Fitting a nanobody to a molybdopterin synthase subunit

A binder at this site on the molybdopterin synthase sulfur carrier subunit faces mixed chemistry. A strand offers backbone groups for hydrogen bonding, and beside it lies the end of a helix. Hydrophobic side chains sit among glutamates, whose charges are costly to cover unless polar partners replace the surrounding water.

The target sequence is: MKISILFFGMATDLVDSSSLEIELPNKITVASFKEFLVAEFPELQKMSSYAVAINESYATDDILIKENDVIAIIPPVSGG

The starting nanobody is: EVQVVESGGGLVQPGGSLRLSCAASGFTFPFSKQSLAWYRQAPGNQHERVAIIKTNGRLEYRDSVKGRFTISRDNAKNTGYLQMNSLKSEDTAVYYCATTDRERGDTLVIRYYWGQGTQVTVSS

Structure prediction before any mutation:
């Protein structure tokens, strides 16, 4: 499964990129996807939480990510 | 050419043990600097991660396998391992070793590689 990731705000600095492509196992949840990211970029753990949007719609942790989805990593507003 | 080959699966009785191996080759990025994970998939289910060595060297295990499975790797041999003890019927699945390689161009590309998998069957 191939997907595109867009990083915003401080997430861009933590991964040193505004975007990347990832090929992932088929049919994973947003929760599992977050675990993939932290495994590749442990510095993302500095964000206590962040929002995930799939194709410009906010998604909860239980939503399944599918082929060719565009995933946005959106840091929280100040305060947490 | 990146290759990942899993081996060591088989048929065992409940309570038995198996040691899976993951031979990796063809990476341009050092094996010791990459994440290494074992996933499994049973028929009709999604892939699930059972164990991982993260890029910072930390280990994580799925709760259902903690205390029974141990992930490790030998960086000199570019080989990962999954020691599976106290096997249960619910551990029956095809097990995949997954690792990454990184490519820089106009954008950063992280490609996950996994092999054909190795079947583990736990049957009473």
């Amino acid at each position: 499964m191939k997907i595109s990731i867009l990083f915003f705000g401080m997430a861009t600095d933590l991964v040193d990129s505004s975007s990347l492509e990832i090929e992932l196992p088929n049919k994973i949840t947003v929760a599992s996807f977050k675990e993939f990211l932290v495994a590749e970029f442990p510095e993302l753990q500095k964000m206590s939480s962040y929002a995930v949007a799939i194709n410009e719609s906010y998604a909860t942790d239980d939503i399944l990510i599918k082929e060719n989805d565009v995933i946005a990593i959106i840091p929280p507003v100040s305060g947490g | 050419e990146v290759q990942v080959v899993e081996s060591g699966g088989g048929l065992v009785q409940p309570g038995g043990s198996l040691r899976l191996s993951c031979a990796a080759s063809g990476f341009t990025f050092p094996f010791s600097k990459q994440s290494l994970a074992w996933y499994r998939q049973a028929p009709g289910n999604q892939h699930e991660r059972v164990a991982i060595i993260k890029t910072n060297g930390r280990l994580e295990y799925r709760d259902s396998v903690k205390g029974r499975f141990t992930i490790s790797r030998d960086n000199a041999k570019n080989t990962g391992y999954l020691q599976m003890n106290s096997l249960k019927s619910e551990d029956t699945a095809v097990y995949y070793c997954a690792t990454t390689d990184r490519e820089r161009g106009d954008t950063l590309v992280i490609r996950y590689y996994w092999g054909q998998g190795t079947q583990v069957t736990v049957s009473s």

All structures here are models, and every effect on binding is computed from them rather than measured. Numbering is sequential along each chain, without an antibody scheme.

Of the nanobody's three binding loops, CDR3 runs along the strand, where Leu108 and Ile110 pair with the backbone of target Glu21. CDR2 meets the helix around target Ala39 and Pro42. Ser35 in CDR1, Thr55 in CDR2, and Thr100 and Arg102 in CDR3 all touch target Glu40. Each trial makes replacements in the working design, the best nanobody so far.

Trial 1 changes Thr107 to Leu in CDR3 and is predicted to be tolerated, ranking about the same. Either side chain only grazes target Ser19, so the added hydrophobic surface seems to find little to cover. The working design keeps Thr107.

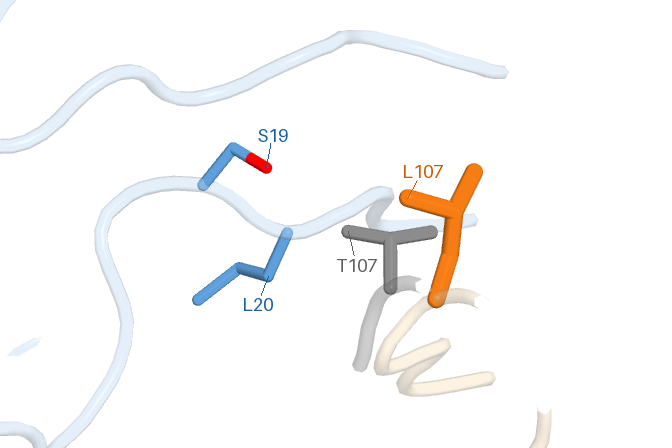
Thr107 to Leu near target Ser19 and Leu20, with the old side chain gray, the new one orange and target residues blue. Throughout, dashed lines are the polar contacts of just the one model drawn; the text follows the consensus of the predictions, so the two can differ.

Trial 2 combines Phe29 to Ser and Gln34 to Arg in CDR1 with Lys54 to Leu in CDR2, and is predicted to improve binding. Neither CDR1 position holds a steady contact before or after. Lys54 rests against target Ala39, whereas leucine also reaches target Pro42, plausibly a better match for this nonpolar patch. Elsewhere, Arg58 gains a hydrogen bond to target Gln45 and Thr107 meets target Leu20, while Val109 loses its packing against target Glu21. The replacements cannot be credited separately, and all three enter the working design.

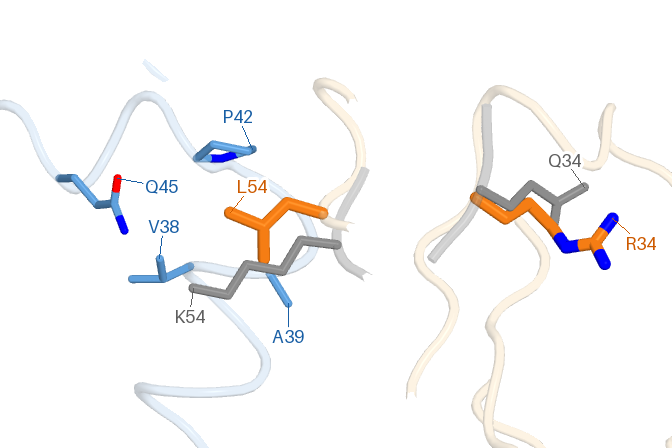
Lys54 to Leu and Gln34 to Arg, with target Val38, Ala39, Pro42 and Gln45.

Trial 3, Thr55 to Asp with Leu108 to Met, ranks worse. Threonine hydrogen-bonds to the backbone of target Ala39 and Glu40, while aspartate merely lies against target Pro42. A negative charge may be unwelcome among the carbonyl oxygens ending a helix. Met108 keeps the backbone pairing but trades target Leu20 for Phe41, so either replacement could contribute.

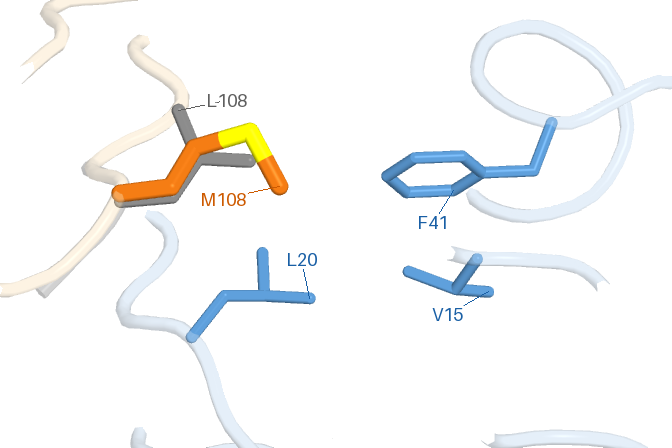
Leu108 to Met, with target Val15, Leu20 and Phe41.

In trial 4, Arg58 to His, Thr100 to Ser and Arg111 to Trp weaken the modelled interaction. His58 loses the hydrogen bond to target Gln45. Ser100 still bonds to target Glu40 but, lacking threonine's methyl group, no longer packs against it or target Phe36. In CDR3, Trp111 touches target Glu23 without arginine's salt bridge. Each position gives something up, and none of the replacements is kept.

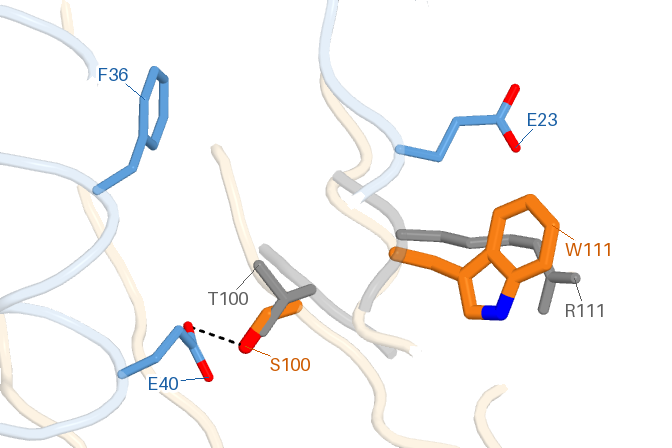
Thr100 to Ser and Arg111 to Trp, with target Glu23, Phe36 and Glu40.

Trial 5 changes Asp106 to Gly and leaves the ranking essentially unchanged. This CDR3 position makes no lasting target contact in either form, which may explain why losing its charge matters little. Asp106 stays.

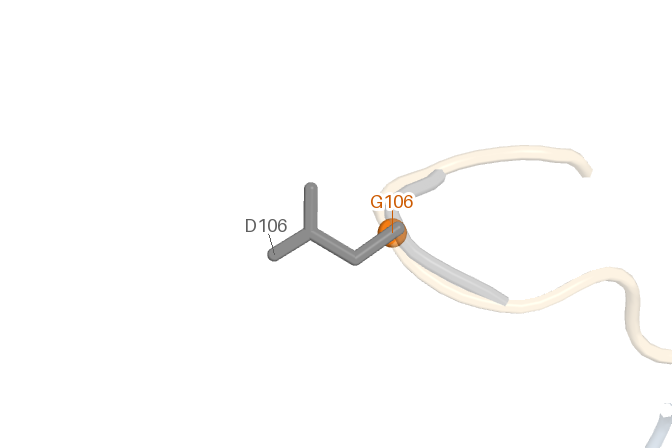
Asp106 to Gly, with no target residue close enough to draw.

Trial 6 pairs Val109 to His with Tyr112 to Asn, both in CDR3, and the modelled interaction gets stronger. Histidine settles against target Glu21, which valine only brushes. Asn112 preserves tyrosine's backbone hydrogen bond with target Glu23 and its packing against target Leu24, Pro25 and Phe36, so these contacts apparently need no aromatic ring. The gain could come from either replacement, and both are carried forward.

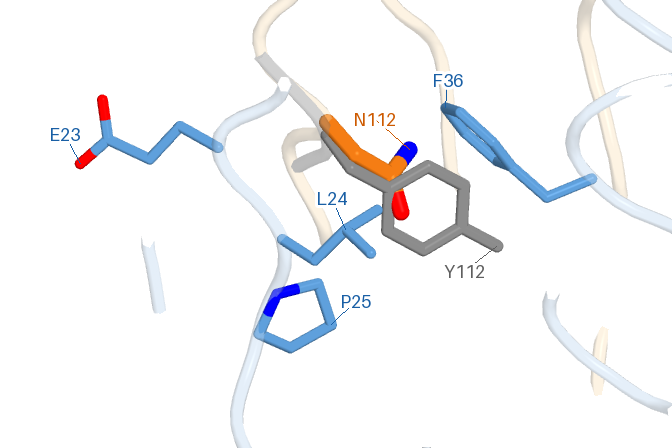
Tyr112 to Asn, with target Glu23, Leu24, Pro25 and Phe36.

Trial 7, Thr55 to Asp with Leu108 to Lys, is predicted to be severely damaging. No reliable bound arrangement emerges, so only the old contacts can guide us. Aspartate may again disturb the bonds at the helix end, while lysine brings a charge to where leucine covers hydrophobic target Leu20 and Phe41.

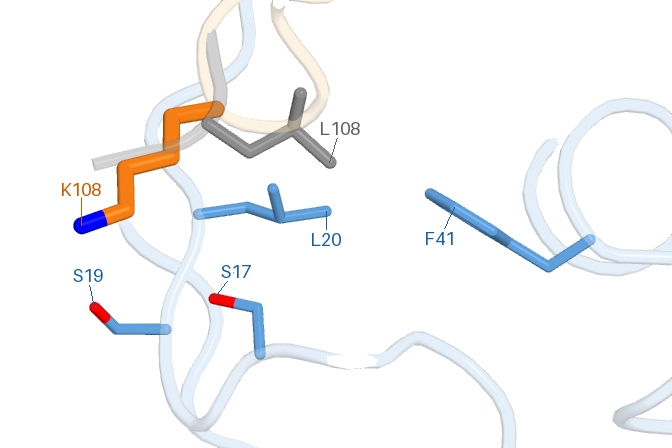
Leu108 to Lys, with target Ser17, Ser19, Leu20 and Phe41.

Trial 8 changes Arg102 to Val and Arg104 to His in CDR3, and is predicted to impair binding. Arg102 forms a salt bridge with target Glu40, bonds to its backbone and lies against target Phe41. Arg104 bonds to the backbone of target Asp16. Neither new residue holds a contact, probably for lack of arginine's reach and hydrogen-bond donors.

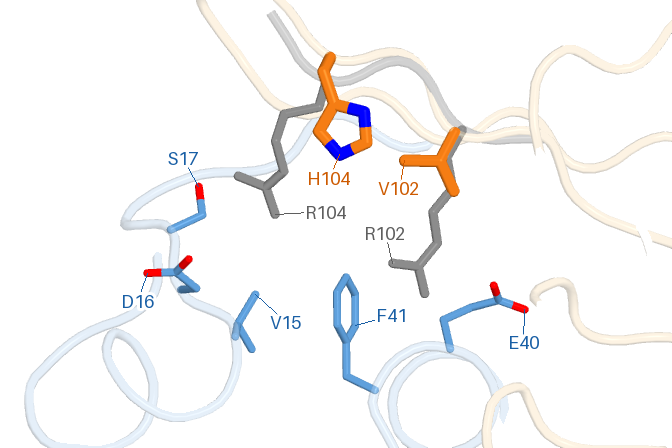
Arg102 to Val and Arg104 to His, with target Asp16, Glu40 and Phe41.

Trial 9 makes the single replacement Thr55 to Pro, which ranks worse. The hydrogen bonds to target Ala39 and Glu40 give way to a glancing touch, consistent with proline having neither a backbone NH nor a hydroxyl. The disturbance spreads: Leu54 loses target Pro42, Arg58 loses target Gln45 and Asn112 loses target Leu24.

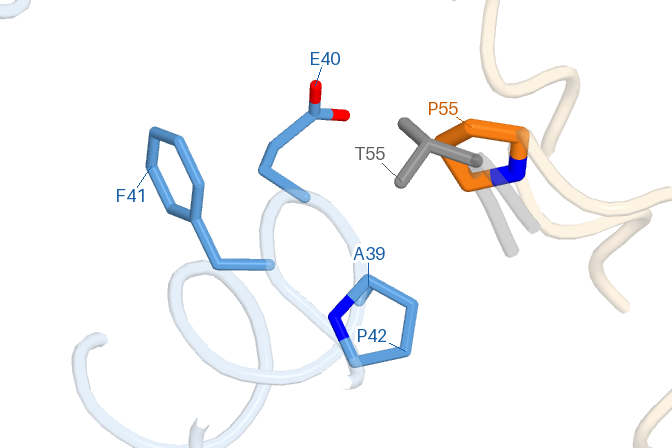
Thr55 to Pro, with target Ala39, Glu40, Phe41 and Pro42.

Trial 10, Asn112 to Glu, is predicted to be advantageous. Glutamate retains the backbone bond with target Glu23 and the packing against target Leu24 and Phe36, but lets go of target Pro25. These contacts do not explain the gain, especially on an already acidic surface. Glu112 joins the working design.

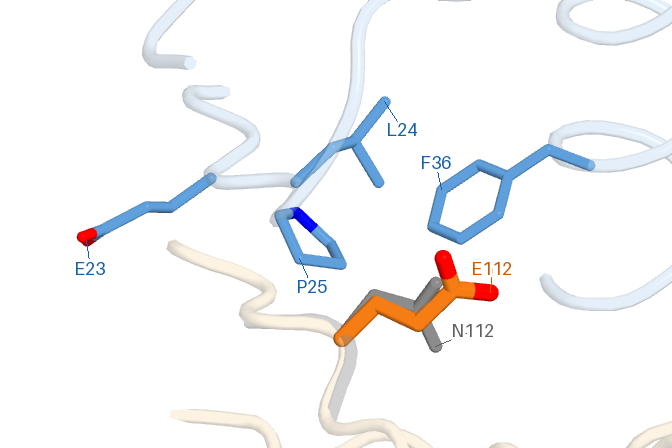
Asn112 to Glu, with target Glu23, Leu24, Pro25 and Phe36.

Trial 11 changes Arg102 to Thr and ranks far worse. The nanobody can no longer be placed on the target with confidence. Short, neutral threonine cannot reproduce the salt bridge to target Glu40 and probably cannot reach its backbone. Because nothing else changes, this trial points directly to the importance of Arg102 in the models.

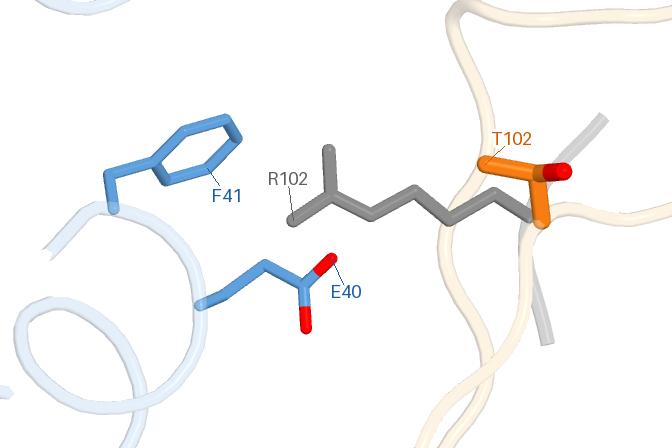
Arg102 to Thr, with target Glu40 and Phe41.

In trial 12, Thr55 to Arg and Ile110 to Tyr are predicted to impair binding greatly. The variant has no dependable docked structure. Ile110 normally nestles against target Leu20, Glu40 and Phe41 while its backbone pairs with target Glu21 and Glu23. Tyrosine may be too large for that space, although this trial alone cannot separate its effect from the arginine's.

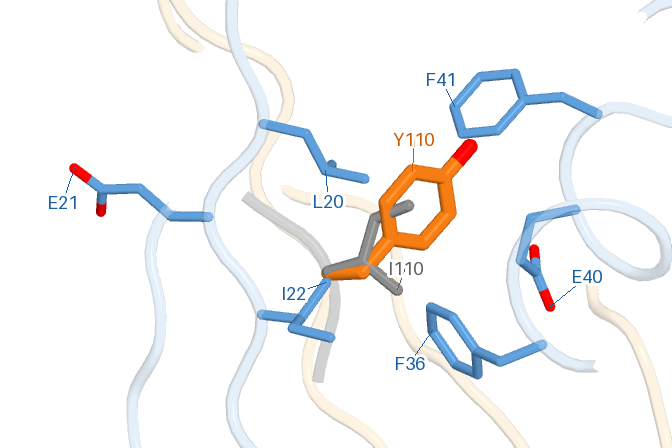
Ile110 to Tyr, with target Leu20, Glu21, Glu40 and Phe41.

Trial 13 combines Thr100 to Lys with Glu112 to Asn and ranks much worse, leaving the bound geometry uncertain. Asparagine undoes an earlier gain, but previous working designs dock with it, so suspicion falls mainly on lysine. Its long chain may not fit where threonine sits against target Phe36 and Glu40, however attractive the opposite charge looks.

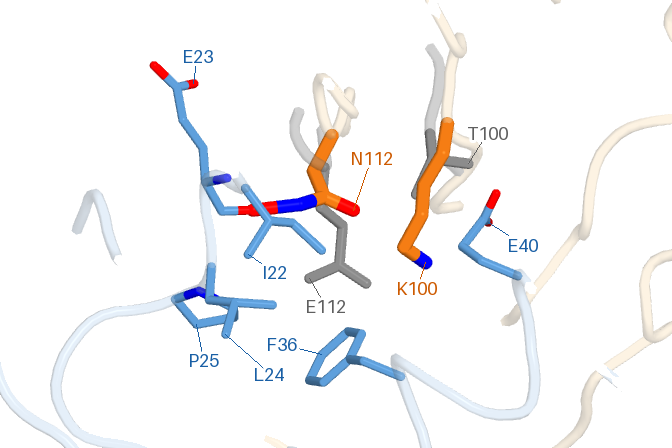
Glu112 to Asn and Thr100 to Lys, with target Glu23, Leu24, Phe36 and Glu40.

Trial 14 brings together Ser35 to Ala, Leu108 to Phe and Arg111 to Asn, and is predicted to be highly damaging. No trustworthy complex results. Alanine lacks the hydroxyl that bonds to target Glu40, asparagine lacks the charge that pairs with target Glu23, and phenylalanine may crowd target Leu20 and Phe41. Their shares of the loss are unknown.

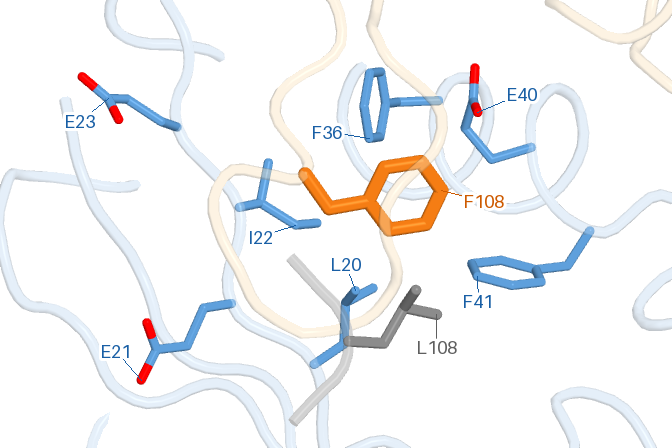
Leu108 to Phe, laid onto the earlier design's pose, with target Leu20, Glu21 and Phe41.

Trial 15 makes Thr55 to Arg alone, and the modelled interaction stays about as strong. Arginine keeps hydrogen bonds to the backbone of target Ala39 and Glu40, and the nanobody's Ile52 gains contact with target Ala39. Threonine itself thus seems dispensable, which suggests that Tyr110 is the main problem in trial 12. With no clear gain, Thr55 stays.

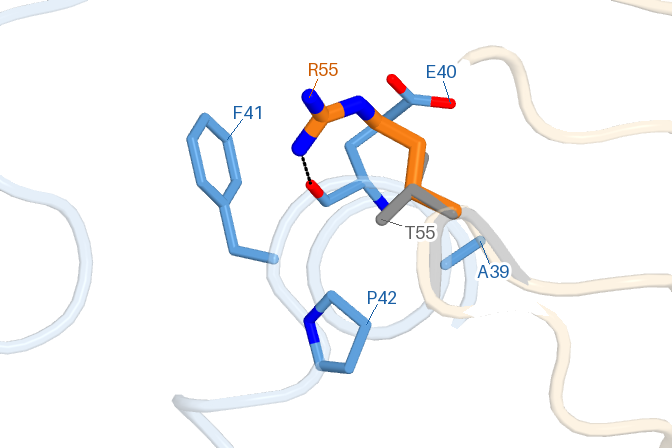
Thr55 to Arg, with target Ala39, Glu40, Phe41 and Pro42.

Trial 16, with Asn56 to Pro, Arg102 to Lys and Arg111 to Thr, ranks far worse. Its placement is too uncertain to read contacts from. Proline may strain CDR2 beside target Pro42, and threonine removes the charge facing target Glu23. Lysine stays positive but may not engage both the side chain and backbone of target Glu40 as arginine does. Any of these could contribute.

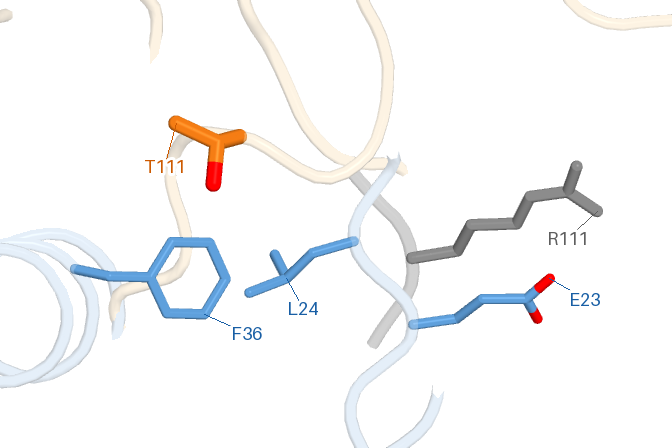
Arg111 to Thr, laid onto the earlier design's pose, with target Glu23, Leu24 and Phe36.

In trial 17, Thr55 to Lys and Glu112 to Trp make the modelled interaction much weaker. Lys55 keeps its backbone bond with target Ala39 but loses threonine's other hydrogen bonds. Trp112 extends onto target Ala39 and Glu40, and other nanobody residues gain helix contacts, yet Thr100 loses target Phe36 and Leu54 loses target Val38. The large ring may displace better packing, though it is not tested alone. Added contacts need not mean a better fit.

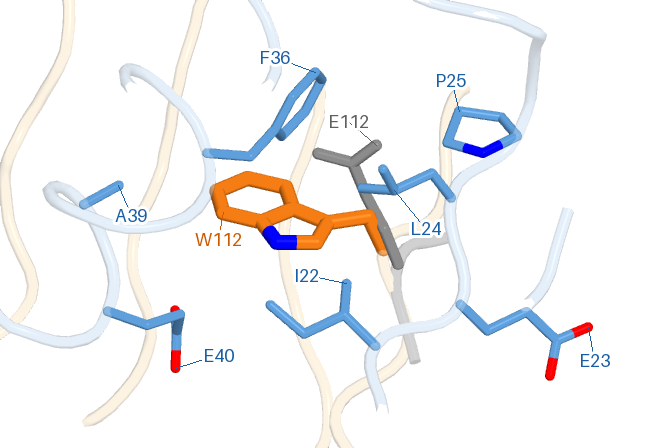
Glu112 to Trp, with target Glu23, Leu24, Phe36, Ala39 and Glu40.

Trial 18 changes Leu54 to Val, Thr55 to Ile and Leu108 to Gln, and is predicted to impair binding. The shorter valine touches target Ala39 but no longer target Val38 or Pro42. Isoleucine, with no hydroxyl, hydrogen-bonds only through its backbone. Gln108 keeps its strand pairing but leaves target Leu20 and Phe41 for target Ser17. Reduced hydrophobic cover and lost hydrogen bonds are both plausible causes.

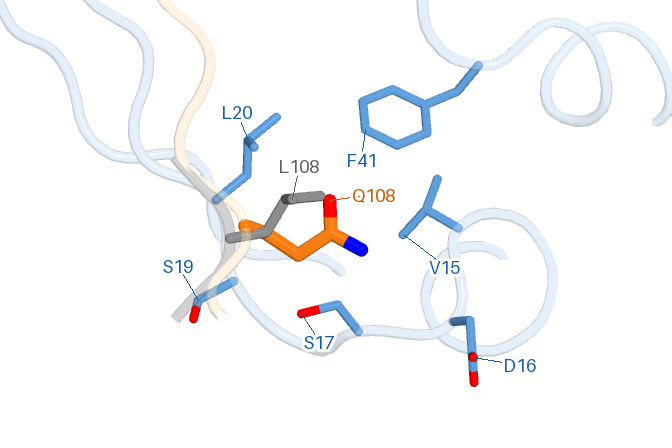
Leu108 to Gln, with target Ser17, Leu20 and Phe41.

Trial 19, Ser35 to Thr with Ile110 to Leu, is predicted to be very damaging. Both replacements look conservative, yet no convincing bound structure is found. Threonine adds a methyl beside the hydroxyl that bonds to target Glu40, and leucine moves a branch point next to target Leu20 and Phe41. At least one of these positions appears sensitive to exact shape.

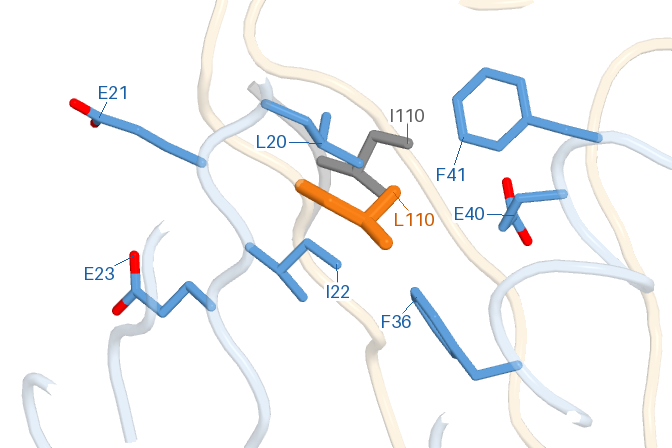
Ile110 to Leu, laid onto the earlier design's pose, with target Leu20, Glu40 and Phe41.

The best design overall is the working design from trial 10, carrying Phe29 to Ser, Gln34 to Arg, Lys54 to Leu, Val109 to His and Tyr112 to Glu, the last by way of asparagine. It ranks far better than the start, and its predicted interface is moderately confident.

Its sequence is: EVQVVESGGGLVQPGGSLRLSCAASGFTSPFSKRSLAWYRQAPGNQHERVAIILTNGRLEYRDSVKGRFTISRDNAKNTGYLQMNSLKSEDTAVYYCATTDRERGDTLHIREYWGQGTQVTVSS

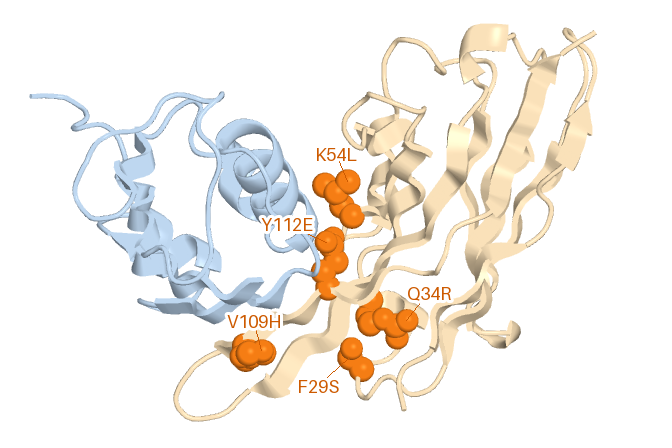
The whole final complex, with the target pale blue, the nanobody pale orange and side chains that differ from the start as orange spheres.

The predictions favor a binder that pairs with the target's strand while surrounding target Glu40 with polar partners. Arg102 has the clearest support, accompanied by the small hydroxyl-bearing Ser35 and Thr100. Along the strand, the models prefer aliphatic Leu108 and Ile110 over target Leu20 and Phe41, positive Arg111 opposite target Glu23, and glutamate at nanobody position 112. At the helix end, they favor hydrophobic Leu54, Arg58 reaching target Gln45, and a residue at position 55 that hydrogen-bonds to the backbone of both target Ala39 and Glu40, as threonine and arginine do. Many of these preferences rest on combined replacements and remain tentative.

The predictions argue against shortening Arg102 or placing proline at nanobody position 55. Less directly, they disfavor aspartate at 55, polar side chains at 108, and added bulk at 100, 110 or 112. The replacements tried at the loosely engaged positions 106 and 107 make little predicted difference.